Student: The target is hydroxyacylglutathione hydrolase from Hyphomonas neptunium: MSVLIEIHQFPCLNDNYGYLVHEPGSGRTIAIDTPDAAVYLAEAEKMSWTISEIWNTHWHPDHAGGNLKIKEATGCKIIGPAGEADKIPGIDRRVKGGDTVELGGATATVIDVPGHTLGHIAFHFPDQEAAFVGDAVFALGCGRVFEGTMEMMWESLKRIKKLPKKTQLYCAHEYTASNAKFAVTIEPENKALKEYVAWIEKRRAEDKPTVPALLERELETNPFLRADLPEMQLAMGHAGNAAATFGEIRGRKDRF

The binder is a nanobody, numbered sequentially along its chain, and starts as: QVQLQESGGGLVQPGGSLRLSCAASGRILSIKEVSWFRQAPGKEREFVAVAFLEVGFTFYADSVQGRFTVSRDDAKNTVYLQMNSLKPEDTAVYYCAIIVTVAGLGAFEYWGQGTQVTVSA

This is the structural model for those sequences.
Amino acid sequence: MSVLIEIHQFPCLNDNYGYLVHEPGSGRTIAIDTPDAAVYLAEAEKMSWTISEIWNTHWHPDHAGGNLKIKEATGCKIIGPAGEADKIPGIDRRVKGGDTVELGGATATVIDVPGHTLGHIAFHFPDQEAAFVGDAVFALGCGRVFEGTMEMMWESLKRIKKLPKKTQLYCAHEYTASNAKFAVTIEPENKALKEYVAWIEKRRAEDKPTVPALLERELETNPFLRADLPEMQLAMGHAGNAAATFGEIRGRKDRF
Amino acid sequence: QVQLQESGGGLVQPGGSLRLSCAASGRILSIKEVSWFRQAPGKEREFVAVAFLEVGFTFYADSVQGRFTVSRDDAKNTVYLQMNSLKPEDTAVYYCAIIVTVAGLGAFEYWGQGTQVTVSA
């Protein structure tokens, strides 16, 4: 039997999701990223939770910008990516791929997922079937290759693809409907994608979240996770080369 | 539908200045992020600058820090990249990209077509 965690997902800024994760056995609570300190503090108060740690996926201000205000209010410790630690406000502990971090009785494994930023990490709770992936991957999308290279981002997405198929991906933005508009141009004949788009349209018409996203469904529908398929490689003009296929798909999205 | 048009590129001598413009047209409710990238021949596209408008933060690549400045004119839906103290290494096609919020649909990423900047002795 696995330790229970409670994931409180809430809107932040225009299209971010904020995350407070609580382990009831220990009574400990973490924030995964900090897009808006005031919202995080209000949501923690609403849940009667005290934020003990912040876990940052990457340095961008809509992820780490609330760090110092929350730390001032709570005394929390800040865990962040070693590869960009100098850009993480208030960092107390540096972690990298293969490290573990604890939320009470629950253990997360850190995964290096560079590309969007050079030090970007994800937190995977294997026993709770959850991964917090920041801006590395979105439902039907992936982060812009901002600081890294296309090859680097593809290697990072491969690490996410290797997670157990039932893993729920908690990404940082509600980009799914816009990503779907692009995705259908890459695989217009994909039946699973067509069904997913219909579900997304219904969810968003009701102003409901499309996050978390099931990895199994993303593997069947997300074009950025399908660059290793021979038919995708041929369609993109890069037979036998998954990284170049990914780069073509990302490049088409950038021009879309 | 949103379209971006970059302008203001051209030929300039080392040490000179240029101001790039990125004008957005179409139905825009709000811009949440503006970024500039550049691509030199035979190289991968590289990050130049980003303005995170929701949080009021601007960040520059190390290679341009102190020389380039992002600004905007919200009334004209136009973003600027002021490039000072230009070097031959700044020669590239410059692209702007924006992320906009569209009511009921979420956020969309748009890219311009690019404008050439050439810095030559």

Where does it sit?

Tutor: Its CDR1 meets the target's Asp15 and Arg144, CDR2 lies against the loops bearing Asn14 and Pro61, and CDR3 reaches the helical residues Tyr175, Ser178 and Lys181. The framework covers the target's Phe146 and Asp254. All structures and binding changes here are computed predictions, not observations.

Student: What happens in the first step, with Phe52Gly and Phe57Tyr in the binder's CDR2?

Tutor: The pair ranks lower and is dropped. Phe52 rests on the target's His60 and Pro61, and Phe57 on Pro61. The variant has no reliable pose, so neither mutation can be singled out.

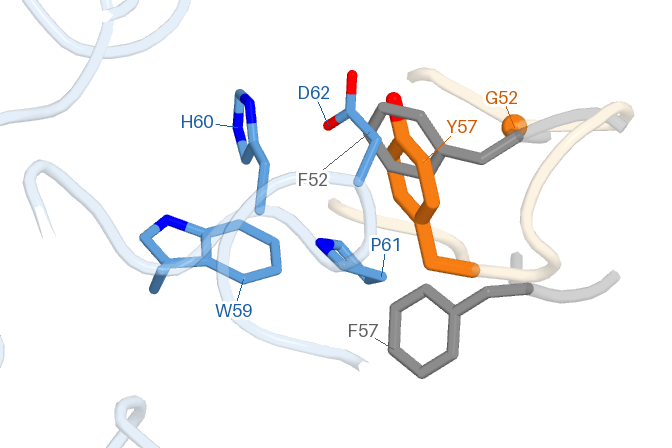
Phe52Gly and Phe57Tyr near target Trp59 to Asp62, with old side chains gray, new ones orange and target residues blue. The close-ups each come from a single predicted structure, whose polar contacts are dashed; the discussion ignores those that don't recur across predictions.

Student: And Glu33Met, in CDR1?

Tutor: The modelled interface deteriorates sharply. Glu33 forms a salt bridge with the target's Arg144, which neutral methionine cannot do. That loss plausibly explains why no trustworthy pose emerges.

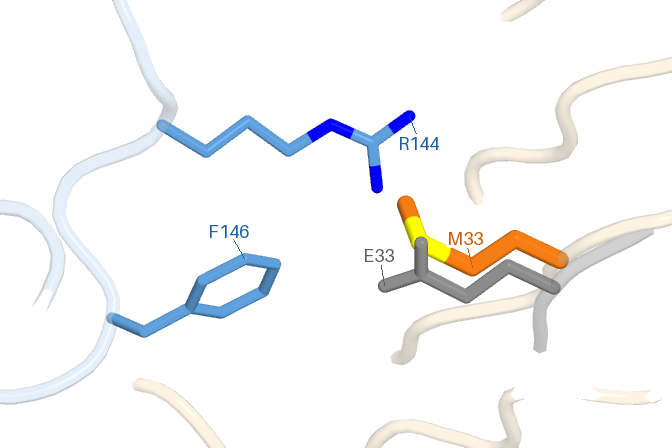
Glu33Met beside target Arg144 and Phe146.

Student: What about Glu33Asp?

Tutor: It ranks about level, so Glu33 stays. The binder sits differently, with the shorter acid pairing with the target's Lys181 instead of Arg144. Keeping the charge seems to help, though it does not preserve the pose.

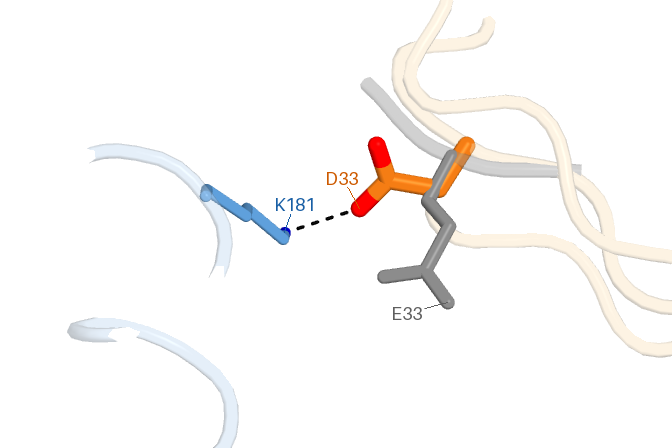
Glu33Asp near target Lys181, with the old binder laid onto the new pose.

Student: How does Phe52Gln fare?

Tutor: It ranks higher and becomes the best design so far. In place of a ring against the target's His60 and Pro61, glutamine hydrogen-bonds to Asp62, including its backbone. An amide probably suits this polar spot better. The binder also gains packing from Val55 on Asp62, Phe59 on His60 and Ile99 on Arg144.

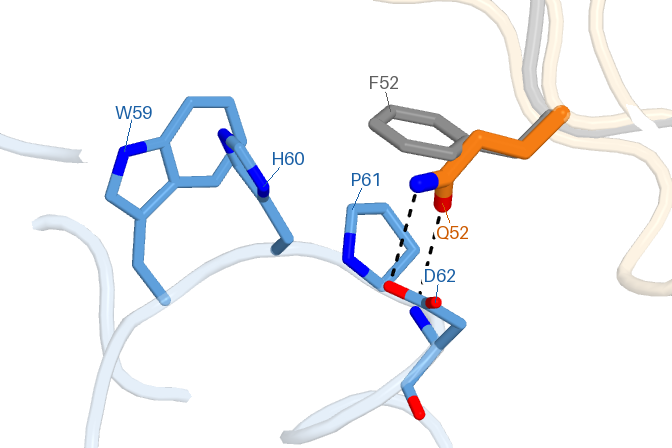
Phe52Gln beside target Trp59, His60, Pro61 and Asp62.

Student: Suppose that design takes Lys32Leu and Glu33Asp in CDR1.

Tutor: It ranks far lower, and both are discarded. Lys32 and Glu33 form salt bridges with the target's Asp15 and Arg144, respectively. Disturbing both may be too much, but without a dependable pose that is a guess.

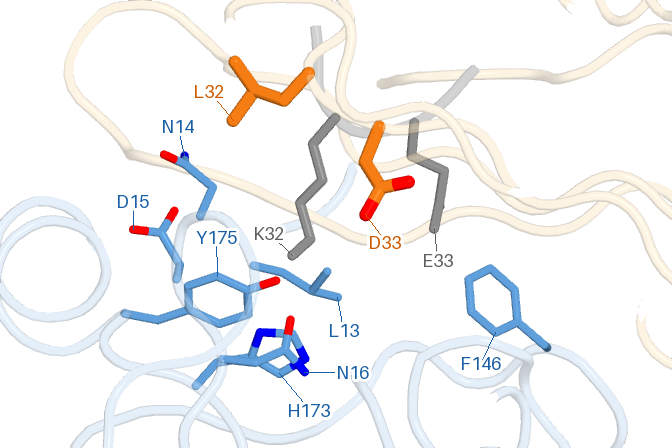
Lys32Leu and Glu33Asp near target Asp15, Phe146 and Tyr175.

Student: What does Leu105Phe do in CDR3?

Tutor: The modelled interface deteriorates, so leucine stays. Leu105 lies against the target's Lys181 and shares a backbone hydrogen bond with Ser178, whereas the phenylalanine finds no lasting partner.

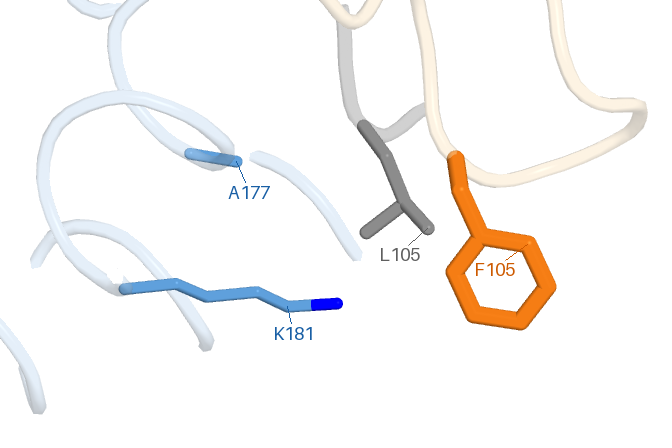
Leu105Phe near target Ala177 and Lys181.

Student: And Leu105Phe together with Ala107Gly?

Tutor: This ranks higher, and both join the best design so far. Phe105 now nestles against the target's Pro11, Asn14 through Tyr17, and Glu174, while its backbone hydrogen-bonds to Arg204. Position 107 trades alanine's contacts with target Tyr175 and Ser178 for a backbone hydrogen bond to Glu174. Since Leu105Phe alone ranks lower, glycine's small size and flexibility probably let the loop seat the ring. Ala107Gly is not tested alone.

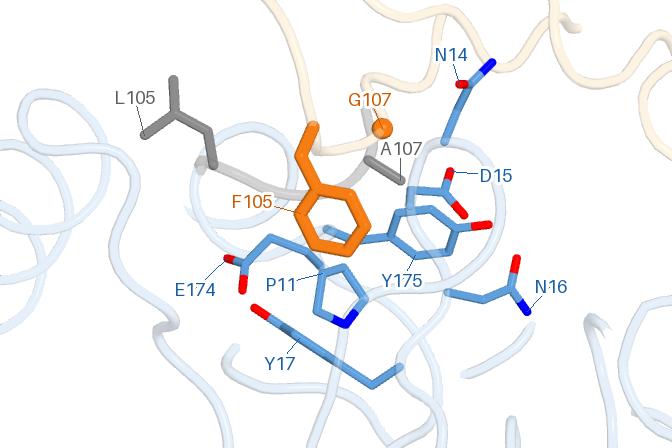
Leu105Phe and Ala107Gly near target Pro11, Asn14 to Tyr17, and Glu174, with the old binder laid onto the new pose.

Student: What of Ser35Asn in CDR1 with Tyr110Lys in CDR3?

Tutor: They rank much lower and are left behind. Ser35 hydrogen-bonds to the target's Arg144, while asparagine instead leans on Phe146. Position 110 only grazes the target, at Lys181 before and Phe256 after. The lost hydrogen bond is a suspect, though the pair cannot establish that.

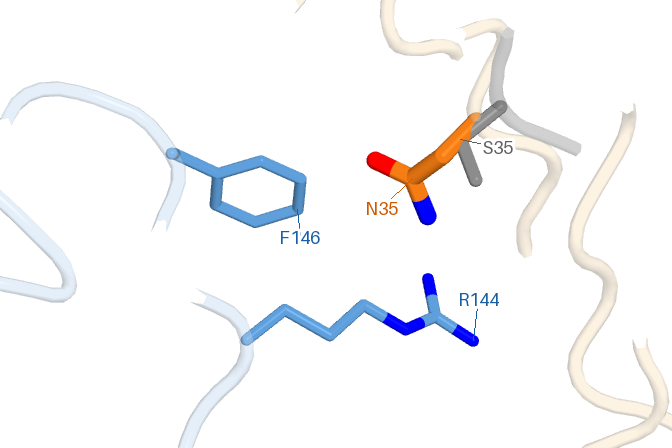
Ser35Asn beside target Arg144 and Phe146.

Student: How about Val55Phe in CDR2 with Phe105Gly?

Tutor: The modelled interface deteriorates greatly. Phe55 extends valine's contact with the target's Pro61 to Leu13 and Asp62, but Gly105 keeps none of the ring's contacts around Asn14 and Glu174. Emptying that site probably outweighs any added packing.

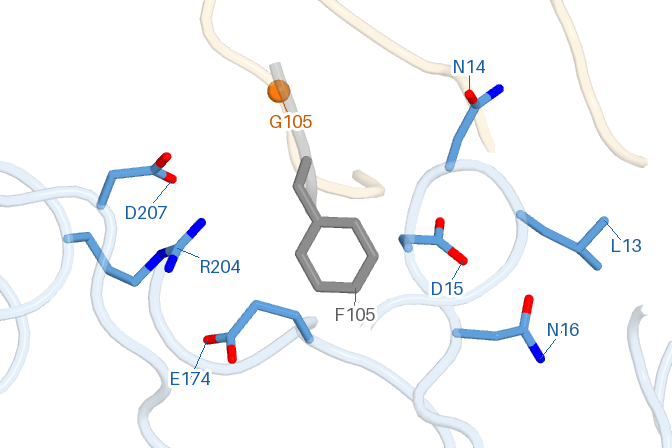
Phe105Gly near target Asn14, Asp15, Glu174 and Arg204.

Student: What does Gly107Arg give?

Tutor: A design that ranks far lower. Gly107 lies backbone to backbone with the target's Glu174, and with arginine no convincing pose is found. Despite the nearby acids, there may be no room for a long side chain.

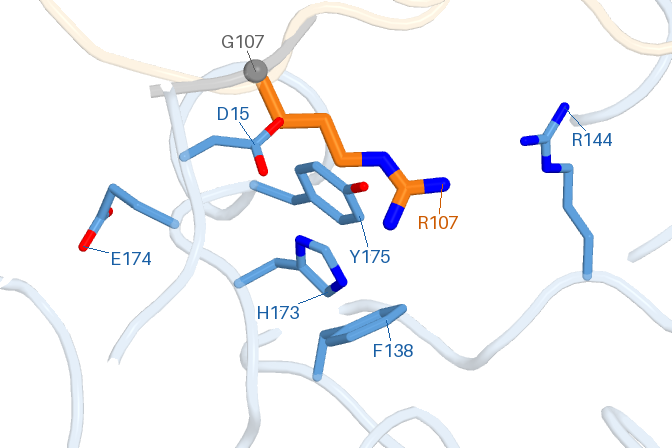
Gly107Arg near target Asp15, Arg144, Glu174 and Tyr175, with the variant laid onto the earlier design's pose.

Student: And Ser30Arg in CDR1 with Gly107Leu?

Tutor: Again the ranking is far lower. The mutations replace Ser30, hydrogen-bonded to the target's Asn14, and the glycine against Glu174, and the pose becomes uncertain. Crowding at 107 would fit the previous step, but Arg30 may contribute.

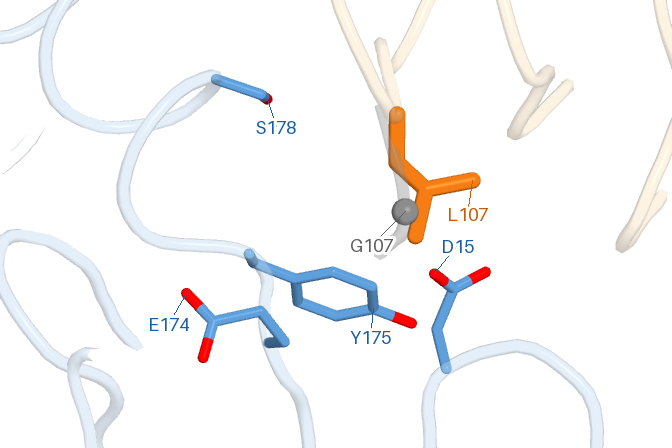
Gly107Leu near target Asp15, Glu174, Tyr175 and Ser178.

Student: What about Ser35Ala by itself?

Tutor: The modelled interface deteriorates markedly. Alanine touches the target's Phe146 but lacks the hydroxyl that bonds to Arg144. Other contacts shift too, with the binder's Glu33 coming near the like-charged target Asp62. As asparagine also loses the bond, serine's short polar side chain appears especially well matched.

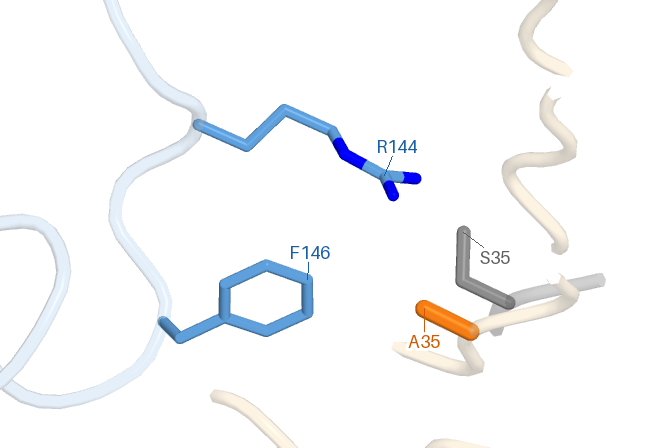
Ser35Ala beside target Arg144 and Phe146.

Student: How does Phe105His compare?

Tutor: It ranks far lower. Histidine leaves phenylalanine's site and merely brushes the target's Glu174, Ala177 and Arg204. The binder's Gly106 and Glu109 also lose backbone hydrogen bonds to Asn14 and Ser178. A smaller, more polar ring seems unable to hold the loop in place.

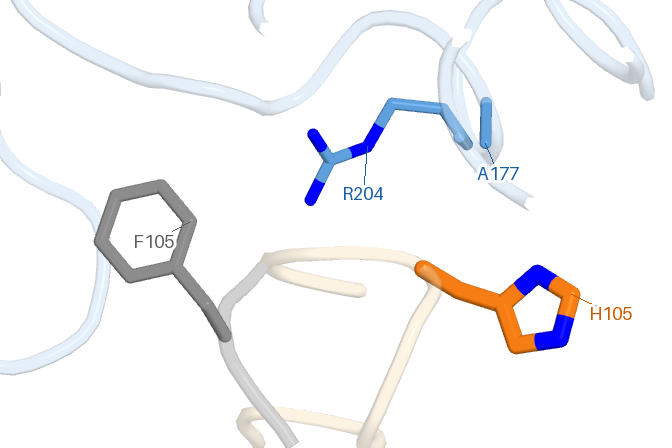
Phe105His near target Ala177 and Arg204, with the old binder laid onto the new pose.

Student: What happens with Lys32Leu in CDR1 and Ala103Arg in CDR3?

Tutor: The modelled interface improves, making this the best design so far. Lys32 gives up its salt bridge with the target's Asp15 and hydrogen bonds to Asn16 and His173, and leucine settles against Asn14 and Asp15. Position 103 has no stable target contact either way, and the binder's Ser30 and Thr101 lose touch with Asn14. These contacts do not explain the gain, and neither mutation is isolated, but the Asp15 salt bridge looks dispensable here.

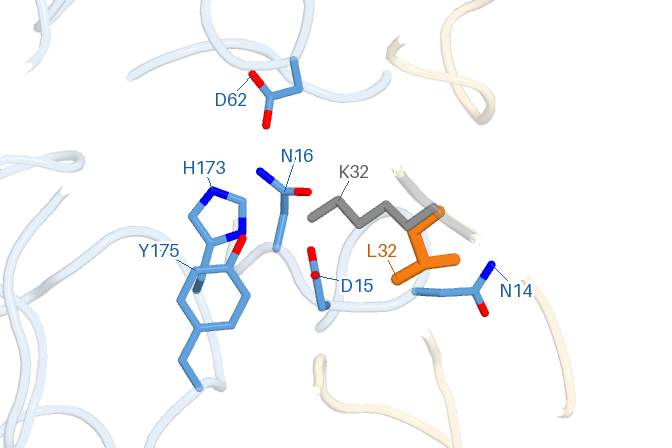
Lys32Leu beside target Asn14, Asp15, Asn16 and His173.

Student: And Phe105Tyr on that design?

Tutor: The ranking is essentially unchanged, so Phe105 stays. Tyrosine occupies the same site and adds a hydrogen bond to the backbone of the target's Asn16. That bond may only repay the cost of taking the hydroxyl out of water.

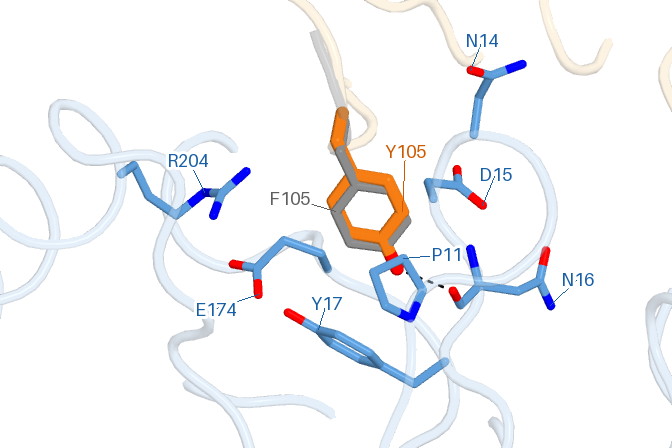
Phe105Tyr among target Pro11, Asn14 to Tyr17, Glu174 and Arg204.

Student: What about Leu32Asn with Gly106Lys in CDR3?

Tutor: Together they rank lower and are not kept. Asn32 retains leucine's contact with the target's Asn14 but loses Asp15. Lys106 still hydrogen-bonds to Asn14, as glycine does, and reaches Asp15 and Ser178, but brings positive charge near the target's Arg204. The binder's Glu44 and Arg45 also lose hold of target Met150 and Asp254. Repulsion or lost packing could be responsible.

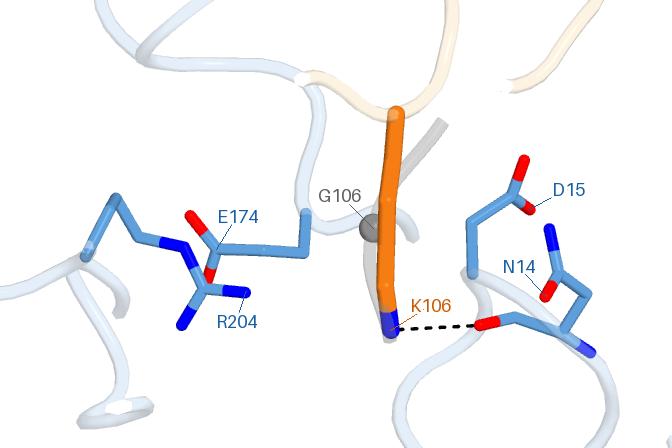
Gly106Lys near target Asn14, Asp15, Glu174 and Arg204.

Student: And Arg103Pro with Phe105Leu?

Tutor: The modelled interface deteriorates steeply, so neither is adopted. Position 103 still makes no lasting contact, while Leu105 abandons the ring's site for the target's Ala177, and the binder's Gly106 loses its bond to Asn14. Losing the ring is the likely cause, although proline may also distort the loop.

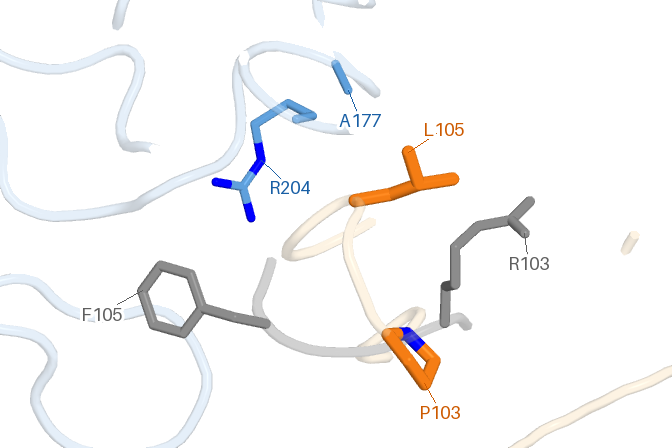
Phe105Leu and Arg103Pro near target Ala177 and Arg204, with the old binder laid onto the new pose.

Student: Which design is best overall?

Tutor: The one carrying Lys32Leu, Phe52Gln, Ala103Arg, Leu105Phe and Ala107Gly. It ranks far higher than the start and has a confidently predicted interface: QVQLQESGGGLVQPGGSLRLSCAASGRILSILEVSWFRQAPGKEREFVAVAQLEVGFTFYADSVQGRFTVSRDDAKNTVYLQMNSLKPEDTAVYYCAIIVTVRGFGGFEYWGQGTQVTVSA

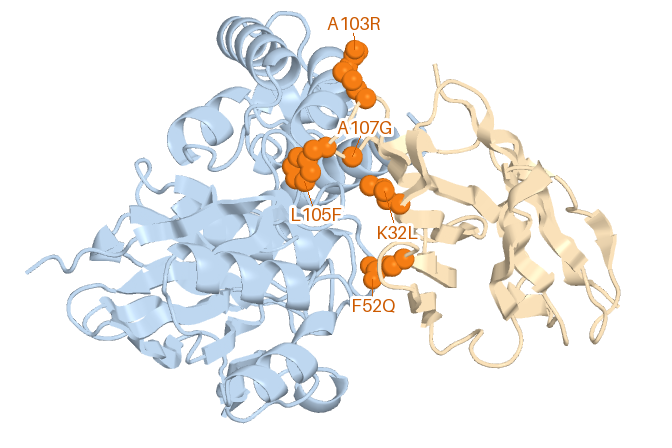
The whole final complex, with the target pale blue, the binder pale orange and side chains that differ from the start as orange spheres.

Student: So what does this target want from a binder?

Tutor: In CDR3, the predictions favor phenylalanine or tyrosine at 105, against the target's Pro11, Asn14 to Tyr17, and Glu174, provided 107 is glycine. Glycines at 106 and 107 let the binder's backbone bond to the target's Asn14 and Glu174.

They also favor an acid at binder position 33 and serine at 35, with Glu33 and Ser35 both engaging the target's Arg144, and glutamine at 52 to hydrogen-bond with Asp62. Leu32 and Arg103 are supported only as a pair. The binder's Phe37 and Phe47 on target Phe146, and Glu109 paired with Arg250 and Lys253, complete the modelled interface but are never varied.

The predictions argue against removing the charge at 33, losing the hydroxyl at 35, putting bulk at 107, or shrinking or removing the ring at 105 once it is seated. More tentatively, they disfavor positive charge at 106, close to the target's Arg204.